Substitutions in a minibinder against PTS glucose transporter subunit IIA

The target is PTS glucose transporter subunit IIA from Bacillota: MLNFFNKKIDKNLYAPVSGHCVSLESVNDPVFSSKMMGDGFAIKPQETIISAPCDGTISMIFDTKHAFGIKAKDGKEILVHIGIDTVNLKGQGFEAMKSVNEKVKVGDPVVKVDLALIEKTHDSTVMVVVTNGDDASGEKRLDQEVESKDLIMSFK

The starting binder is: MDEEDIKRLKVIILSIFYKRLMKKNSEEEVVEKLEHVEAQMKDPEFFLLVVKNFEKRGKGLSDEDKKLFEEYLKQ

Folding the sequences together gives this model.
Amino acid sequence: MLNFFNKKIDKNLYAPVSGHCVSLESVNDPVFSSKMMGDGFAIKPQETIISAPCDGTISMIFDTKHAFGIKAKDGKEILVHIGIDTVNLKGQGFEAMKSVNEKVKVGDPVVKVDLALIEKTHDSTVMVVVTNGDDASGEKRLDQEVESKDLIMSFK
Amino acid sequence: MDEEDIKRLKVIILSIFYKRLMKKNSEEEVVEKLEHVEAQMKDPEFFLLVVKNFEKRGKGLSDEDKKLFEEYLKQ
Repeated sequence: MLNFFNKKIDKNLYAPVSGHCVSLESVNDPVFSSKMMGDGFAIKPQETIISAPCDGTISMIFDTKHAFGIKAKDGKEILVHIGIDTVNLKGQGFEAMKSVNEKVKVGDPVVKVDLALIEKTHDSTVMVVVTNGDDASGEKRLDQEVESKDLIMSFK
Repeated sequence: MDEEDIKRLKVIILSIFYKRLMKKNSEEEVVEKLEHVEAQMKDPEFFLLVVKNFEKRGKGLSDEDKKLFEEYLKQ
């Protein structure tokens, strides 16, 4: 209501896709579930557009398009990894809709996926991870259905 | 860096995963999970992200090990 204490930079992370949001610890991939790569959340996707979970700049897109990085405006480095072991699809089922160094806002399309193709052989769970954080977690909305652009993870 | 240095990097990373995984898993479970981690590190783009992450976080790294990580990232 009152904008007297207007924030300069949104630090939150938003759902990159509609689906069932779960803890990162529940994912069947020990690199992510151990949180050695950082804290975050995961979504079992129900739609085919994977969008930016924060405002920022695309810092990387893997050659196979199954993962991308964003440098957020607040300095967070965010990894979005689409599926488990999906590098082994060798790009099949992934289409980049952005380029490295492109600016994005929450909800901007980044990768289009062919869920039917991916799910024939792989778990399609999407992971969002803060890779330059210090293991401290924010509050999260887990174990529920979410829509793309819903707030999932807040920070202090 | 030569191939032996890269193997040393991988061993250091796997030992850190081992310690973290042993906190919540049986030894049999840890072996299976480490094999998965090792397989993922064959992807050079992902390996670079892991090296960068561990170098920034610094947890469990000796000064000598940290220099090895820094050397890799200079390439």

All structures and outcomes here are computed predictions, untested by experiment.

How should the binder variant with Phe17Asn, Phe54Trp and Arg57Glu rank against the starting design?

Prediction: Far below it, so the starting design stays. Asn17 keeps the contact with target Met36 but loses target Val31, while Trp54 still rests on that methionine. Glu57 touches target Asn132, giving up arginine's salt bridge to target Asp135 and hydrogen bond to the target Gly133 backbone. Reduced hydrophobic cover and the charge reversal may both contribute.

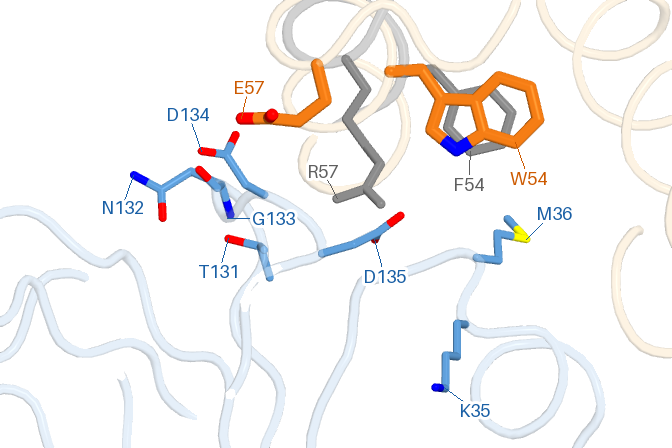
Arg57Glu and Phe54Trp near target Met36, Asn132 and Asp135, with old side chains gray, new ones orange and target residues blue. In every panel, a dashed line is a polar contact in that particular model; the discussion ignores those that don't recur across predictions.

Do Ala39Arg and Gln40Asp weaken binding?

Prediction: No, they strengthen it, and both are carried forward. On the binder's second helix, Ala39 had no lasting contact, whereas Arg39 forms a salt bridge with target Asp85. Asp40 stays against target Val31 but loses glutamine's hydrogen bond to target Asp29 and brings negative charge near both aspartates. The new bridge plausibly outweighs that repulsion, though neither substitution is tested alone.

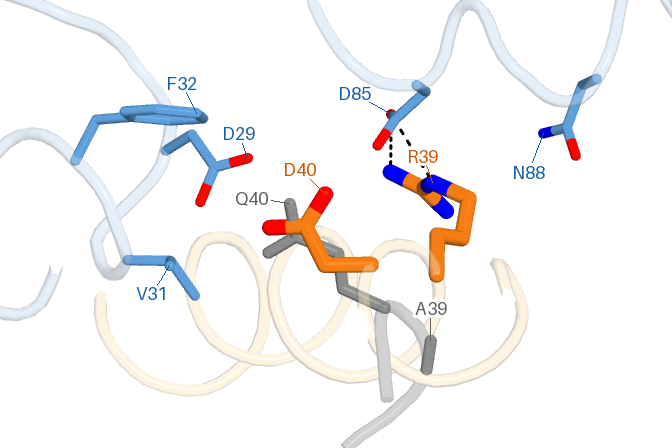
Gln40Asp and Ala39Arg near target Asp29, Val31 and Asp85.

Would His36Gln, Glu45Gln and Lys56Arg hurt how this binder sticks to the target?

Prediction: No, they should help, and this becomes the best design so far. Gln36 keeps histidine's hydrogen bond to target Asp85 and adds one to target Asp29. On the third helix, Gln45 preserves the contacts with target Phe62 and Asp63 while removing a negative charge beside the latter. Where lysine only grazed the surface, Arg56 forms a salt bridge with target Glu77 and a hydrogen bond to the target Thr131 backbone. Each change seems suited to its acidic surroundings.

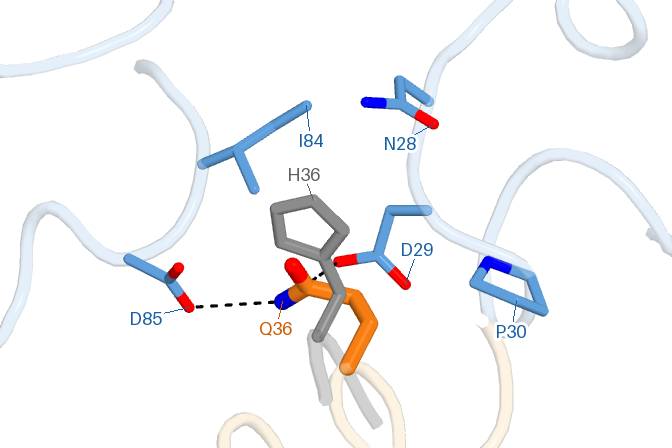
His36Gln beside target Asp29, Pro30 and Asp85.

Do Val37Thr and Arg39Thr reduce binding to the target?

Prediction: Yes, sharply, and neither is kept. The more polar Thr37 still meets target Val31 but loses target Pro30. Short, neutral Thr39 hardly reaches target Asp85, and the salt bridge disappears. Either loss could account for the drop.

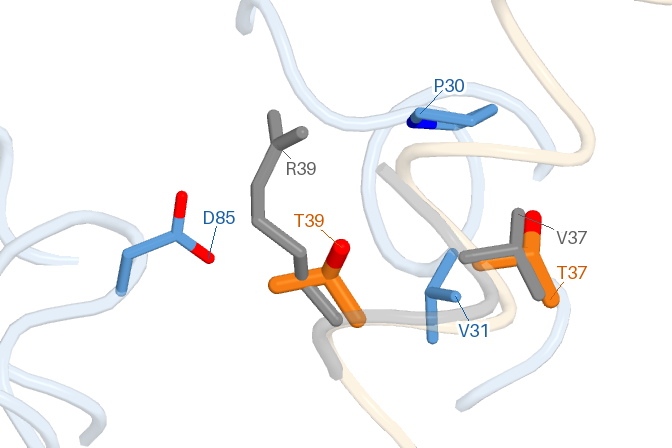
Val37Thr and Arg39Thr with target Pro30, Val31 and Asp85.

Is binding compromised by Leu21Lys, Gln45Asn and Arg57Lys?

Prediction: Yes, severely, and the variant is dropped. Beforehand, Leu21 brushes target Pro30, while Gln45 and Arg57 hydrogen-bond to the target backbone at Asp63 and Thr131, respectively. Shorter side chains might miss those bonds, but the variant cannot be placed reliably on the target, so its contacts are unknown.

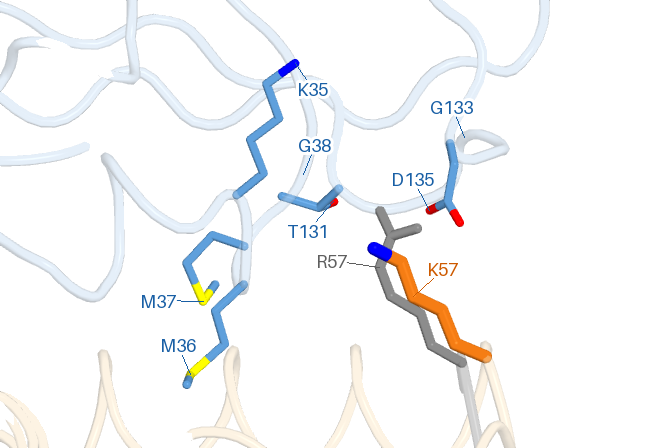
Arg57Lys near target Met36, Thr131 and Gly133.

How should the variant with Gln36Thr and Asp40Phe rank against the best design so far?

Prediction: Far below it. Phe40 spreads across target Asp29, Val31, Phe32 and His81, but Thr36 touches only target Pro30, losing the hydrogen bonds to target Asp29 and Asp85. The added packing apparently cannot replace those bonds, or the ring itself fits poorly beside the acids.

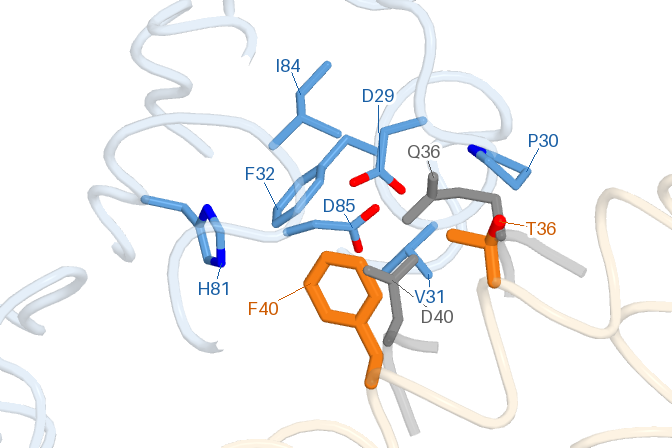
Asp40Phe and Gln36Thr among target Asp29, Phe32, His81 and Asp85.

Do Asp40Phe, Val50Ala and Arg57Tyr weaken binding?

Prediction: Yes, greatly, so none is kept. Phe40 packs as in the previous variant, and Gln36, though unchanged, loses its hydrogen bond to target Asp85. Ala50 scarcely reaches target Met37, where valine packed, and Tyr57 bonds to the target backbone at Gly133 instead of Thr131. The ring may disturb its polar neighbors, but lost methionine packing could matter too.

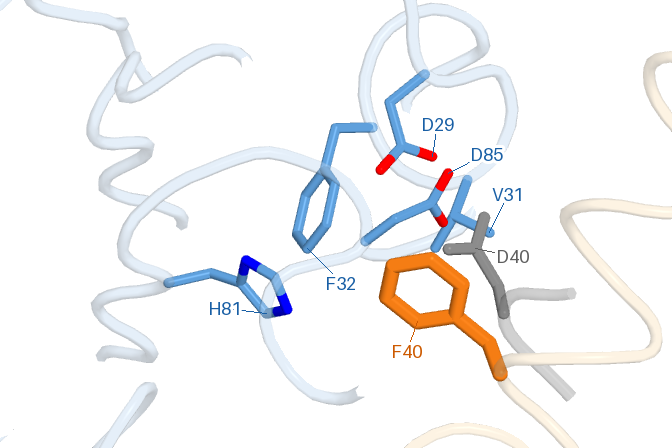
Asp40Phe with target Asp29, Val31, Phe32 and His81.

Would Lys33Ile and Asp40Glu hurt the binder's hold on the target?

Prediction: Yes, badly, and both are discarded. Ile33 lies against target Pro30 as lysine did. Glu40 remains near the negative charges of target Asp29 and Asp85 but loses target Val31, and Gln36 stops packing against target Asp29 and Pro30. With the phenylalanine variants, this suggests that larger residues fit poorly at binder position 40 in this design.

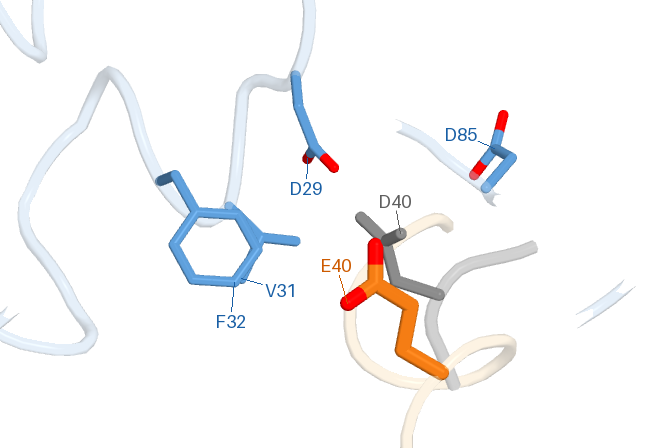
Asp40Glu near target Asp29, Val31 and Asp85.

Do Phe46Leu and Asn53Val reduce binding to the target?

Prediction: No, they increase it, and both third-helix substitutions are carried forward. Phe46 touched target Val31, Phe32, Met37, Phe62 and His81, of which Leu46 retains only Phe32. Val53 stays on target Met37 and trades a backbone hydrogen bond with target Thr131 for packing against it. Compact aliphatic side chains may suit this largely hydrophobic patch, though the contacts alone do not explain the gain.

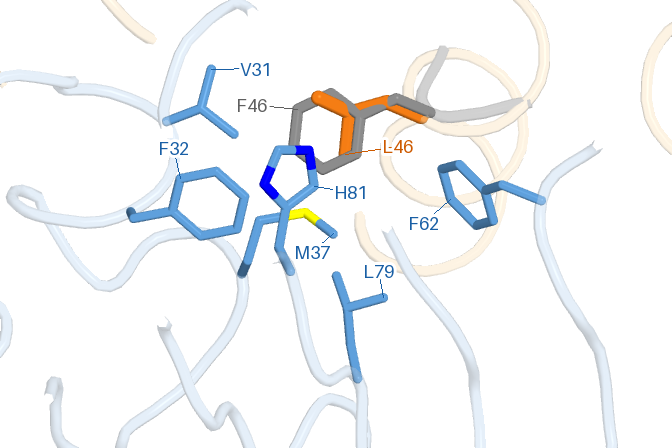
Phe46Leu among target Val31, Phe32, Met37, Phe62 and His81.

How should the variant with Ser15Lys and Glu32Lys rank against the best design so far?

Prediction: Level with it, so neither is adopted. Neither position has a lasting target contact before or after, which probably explains why extra positive charge brings no benefit despite the target's acidic patches.

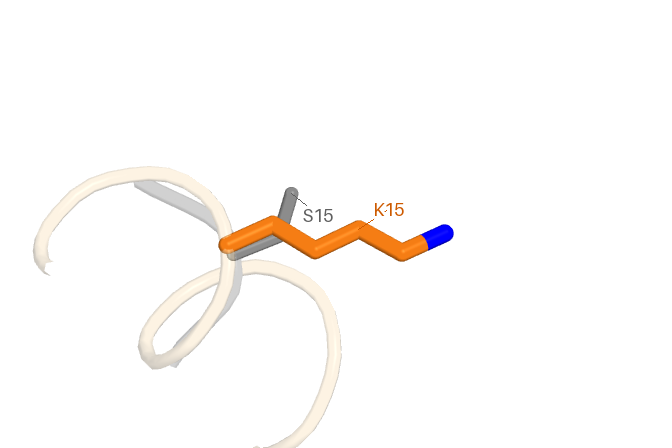
Ser15Lys, with no target residue close enough to draw.

Do Lys7Glu, Arg20Glu and Gly58Lys weaken binding?

Prediction: No, binding looks unaffected, and the best design so far stands. Binder positions 7 and 58 stay out of the interface. On the first helix, Glu20 loses arginine's hydrogen bond to the target Ser34 backbone but still leans on target Met36, so that bond appears dispensable.

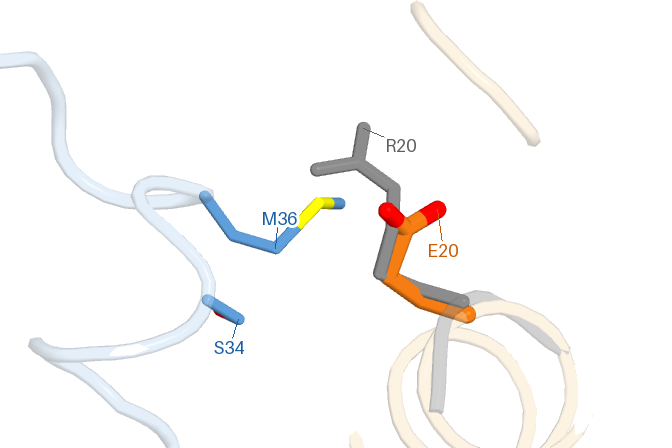
Arg20Glu beside target Ser34 and Met36.

Would Arg8Ala and Asp65Thr hurt how the binder sticks?

Prediction: No, they likely have no real effect and are not retained. These positions, on the first and fourth helices, engage the target in neither form. Elsewhere, binder Ile16 gains contact with target Met36 and binder Leu49 loses target Met60, with no evident net consequence.

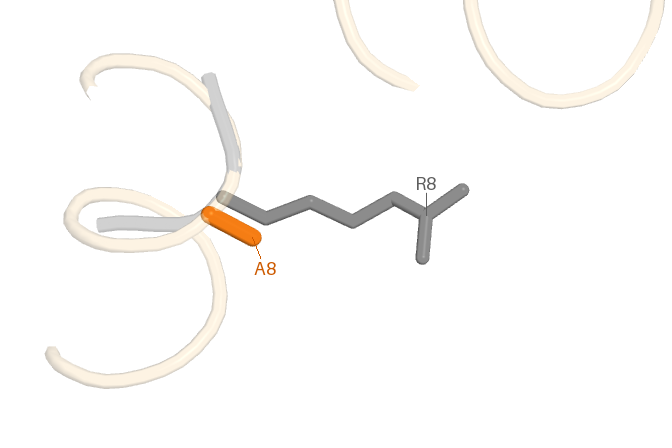
Arg8Ala, with no target residue near enough to show.

Do Lys42Gln, Leu49Val and Gly58Lys reduce binding?

Prediction: No, binding holds, though the variant is not adopted. Only position 49 contacts the target. Leucine lies against target Met60, Phe62 and Leu79, while valine keeps Phe62 and picks up target Met37. This hydrophobic surface seems to accept either branched side chain.

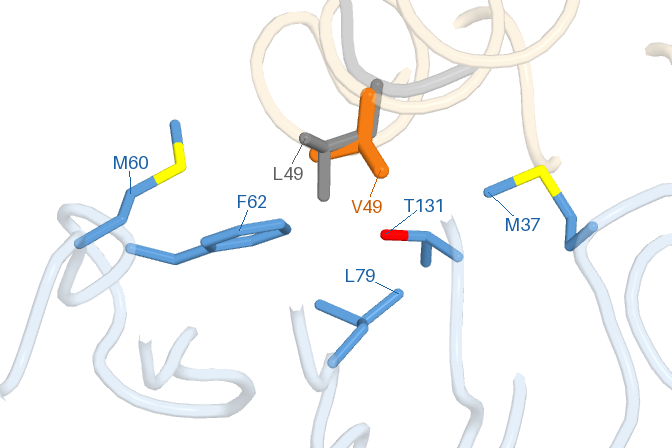
Leu49Val among target Met37, Met60, Phe62 and Leu79.

Is binding compromised by Val50Ile, Phe54Leu and Gly58Lys?

Prediction: No, it is intact but no better, so nothing is carried forward. Ile50 keeps target Met37 and adds target Val31, Leu54 takes the ring's place on target Met36, and Lys58 sits in a loop without a steady partner. Hydrophobic character may matter more than exact shape at positions 50 and 54.

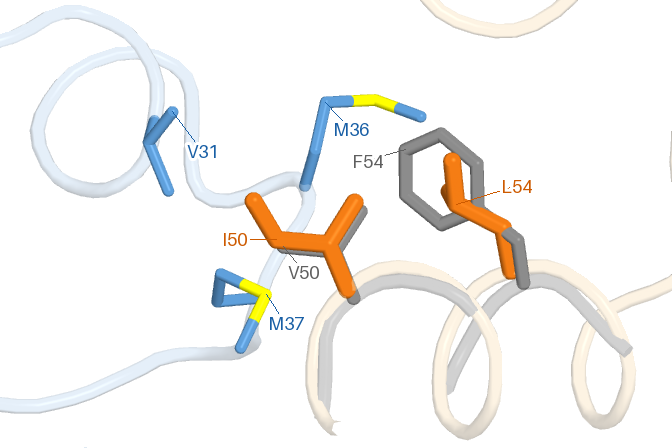
Val50Ile and Phe54Leu with target Val31, Met36 and Met37.

How should the variant with Phe17Ser, Gln36Tyr and Asp43Met rank against the best design so far?

Prediction: Far below it. Beforehand, Phe17 covers target Val31 and Met36, Gln36 hydrogen-bonds to target Asp85, and the loop residue Asp43 hydrogen-bonds to target His66 and touches target Val87. No dependable bound arrangement emerges for the variant, so disruption of these contacts is only a plausible cause.

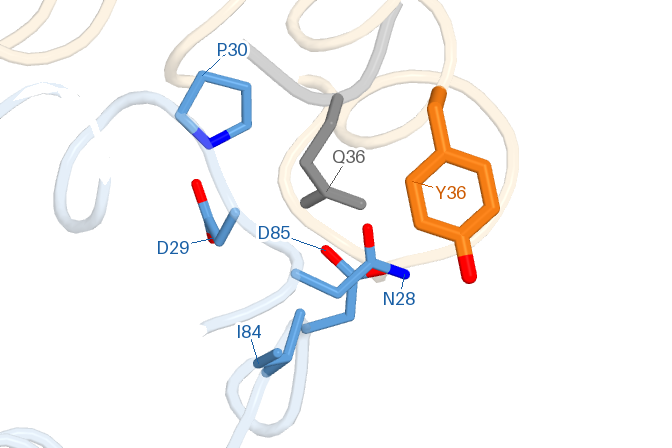
Gln36Tyr near target Asp29, Pro30 and Asp85, with the variant superimposed on the earlier design's pose.

Do Phe54His and Arg56Tyr weaken binding?

Prediction: Yes, they do, and neither is kept. The more polar His54 only skims target Met36, where phenylalanine packed. Tyr56 remains against target Asn132 but, being uncharged, loses the salt bridge to target Glu77. Both losses may contribute.

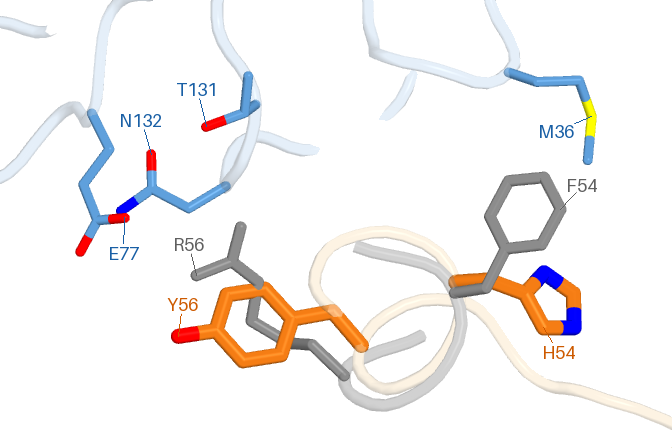
Arg56Tyr and Phe54His near target Met36, Glu77 and Asn132.

The best design overall, predicted to bind far better than the start, carries Ala39Arg, Gln40Asp, His36Gln, Glu45Gln, Lys56Arg, Phe46Leu and Asn53Val: MDEEDIKRLKVIILSIFYKRLMKKNSEEEVVEKLEQVERDMKDPQLFLLVVKVFERRGKGLSDEDKKLFEEYLKQ

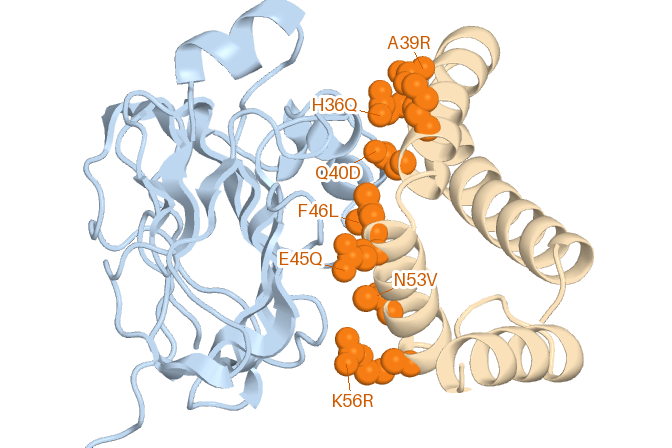
The final complex, with the target pale blue, the binder pale orange and side chains that differ from the start as orange spheres.

The predictions favor a binder that covers the target's hydrophobic surface: Phe17 and Val37 over target Pro30, Val31 and Met36, Leu46 on target Phe32, Leu49 on target Phe62, Val50 and Val53 on target Met37, and Phe54 on target Met36. Conservative hydrophobic swaps at binder positions 49, 50 and 54 are tolerated.

Around that core, they favor polar partners: Gln36 and Arg39 for target Asp85, Arg56 for target Glu77, neutral Gln45 beside target Asp63, and Asp43 for target His66. They disfavor variants with small polar residues at binder position 17, phenylalanine or glutamate at 40, or replacements for Gln36, Arg39, Arg56 or Arg57, while charge changes away from the interface offer nothing. Because the substitutions come in groups, each preference at a single position remains an inference.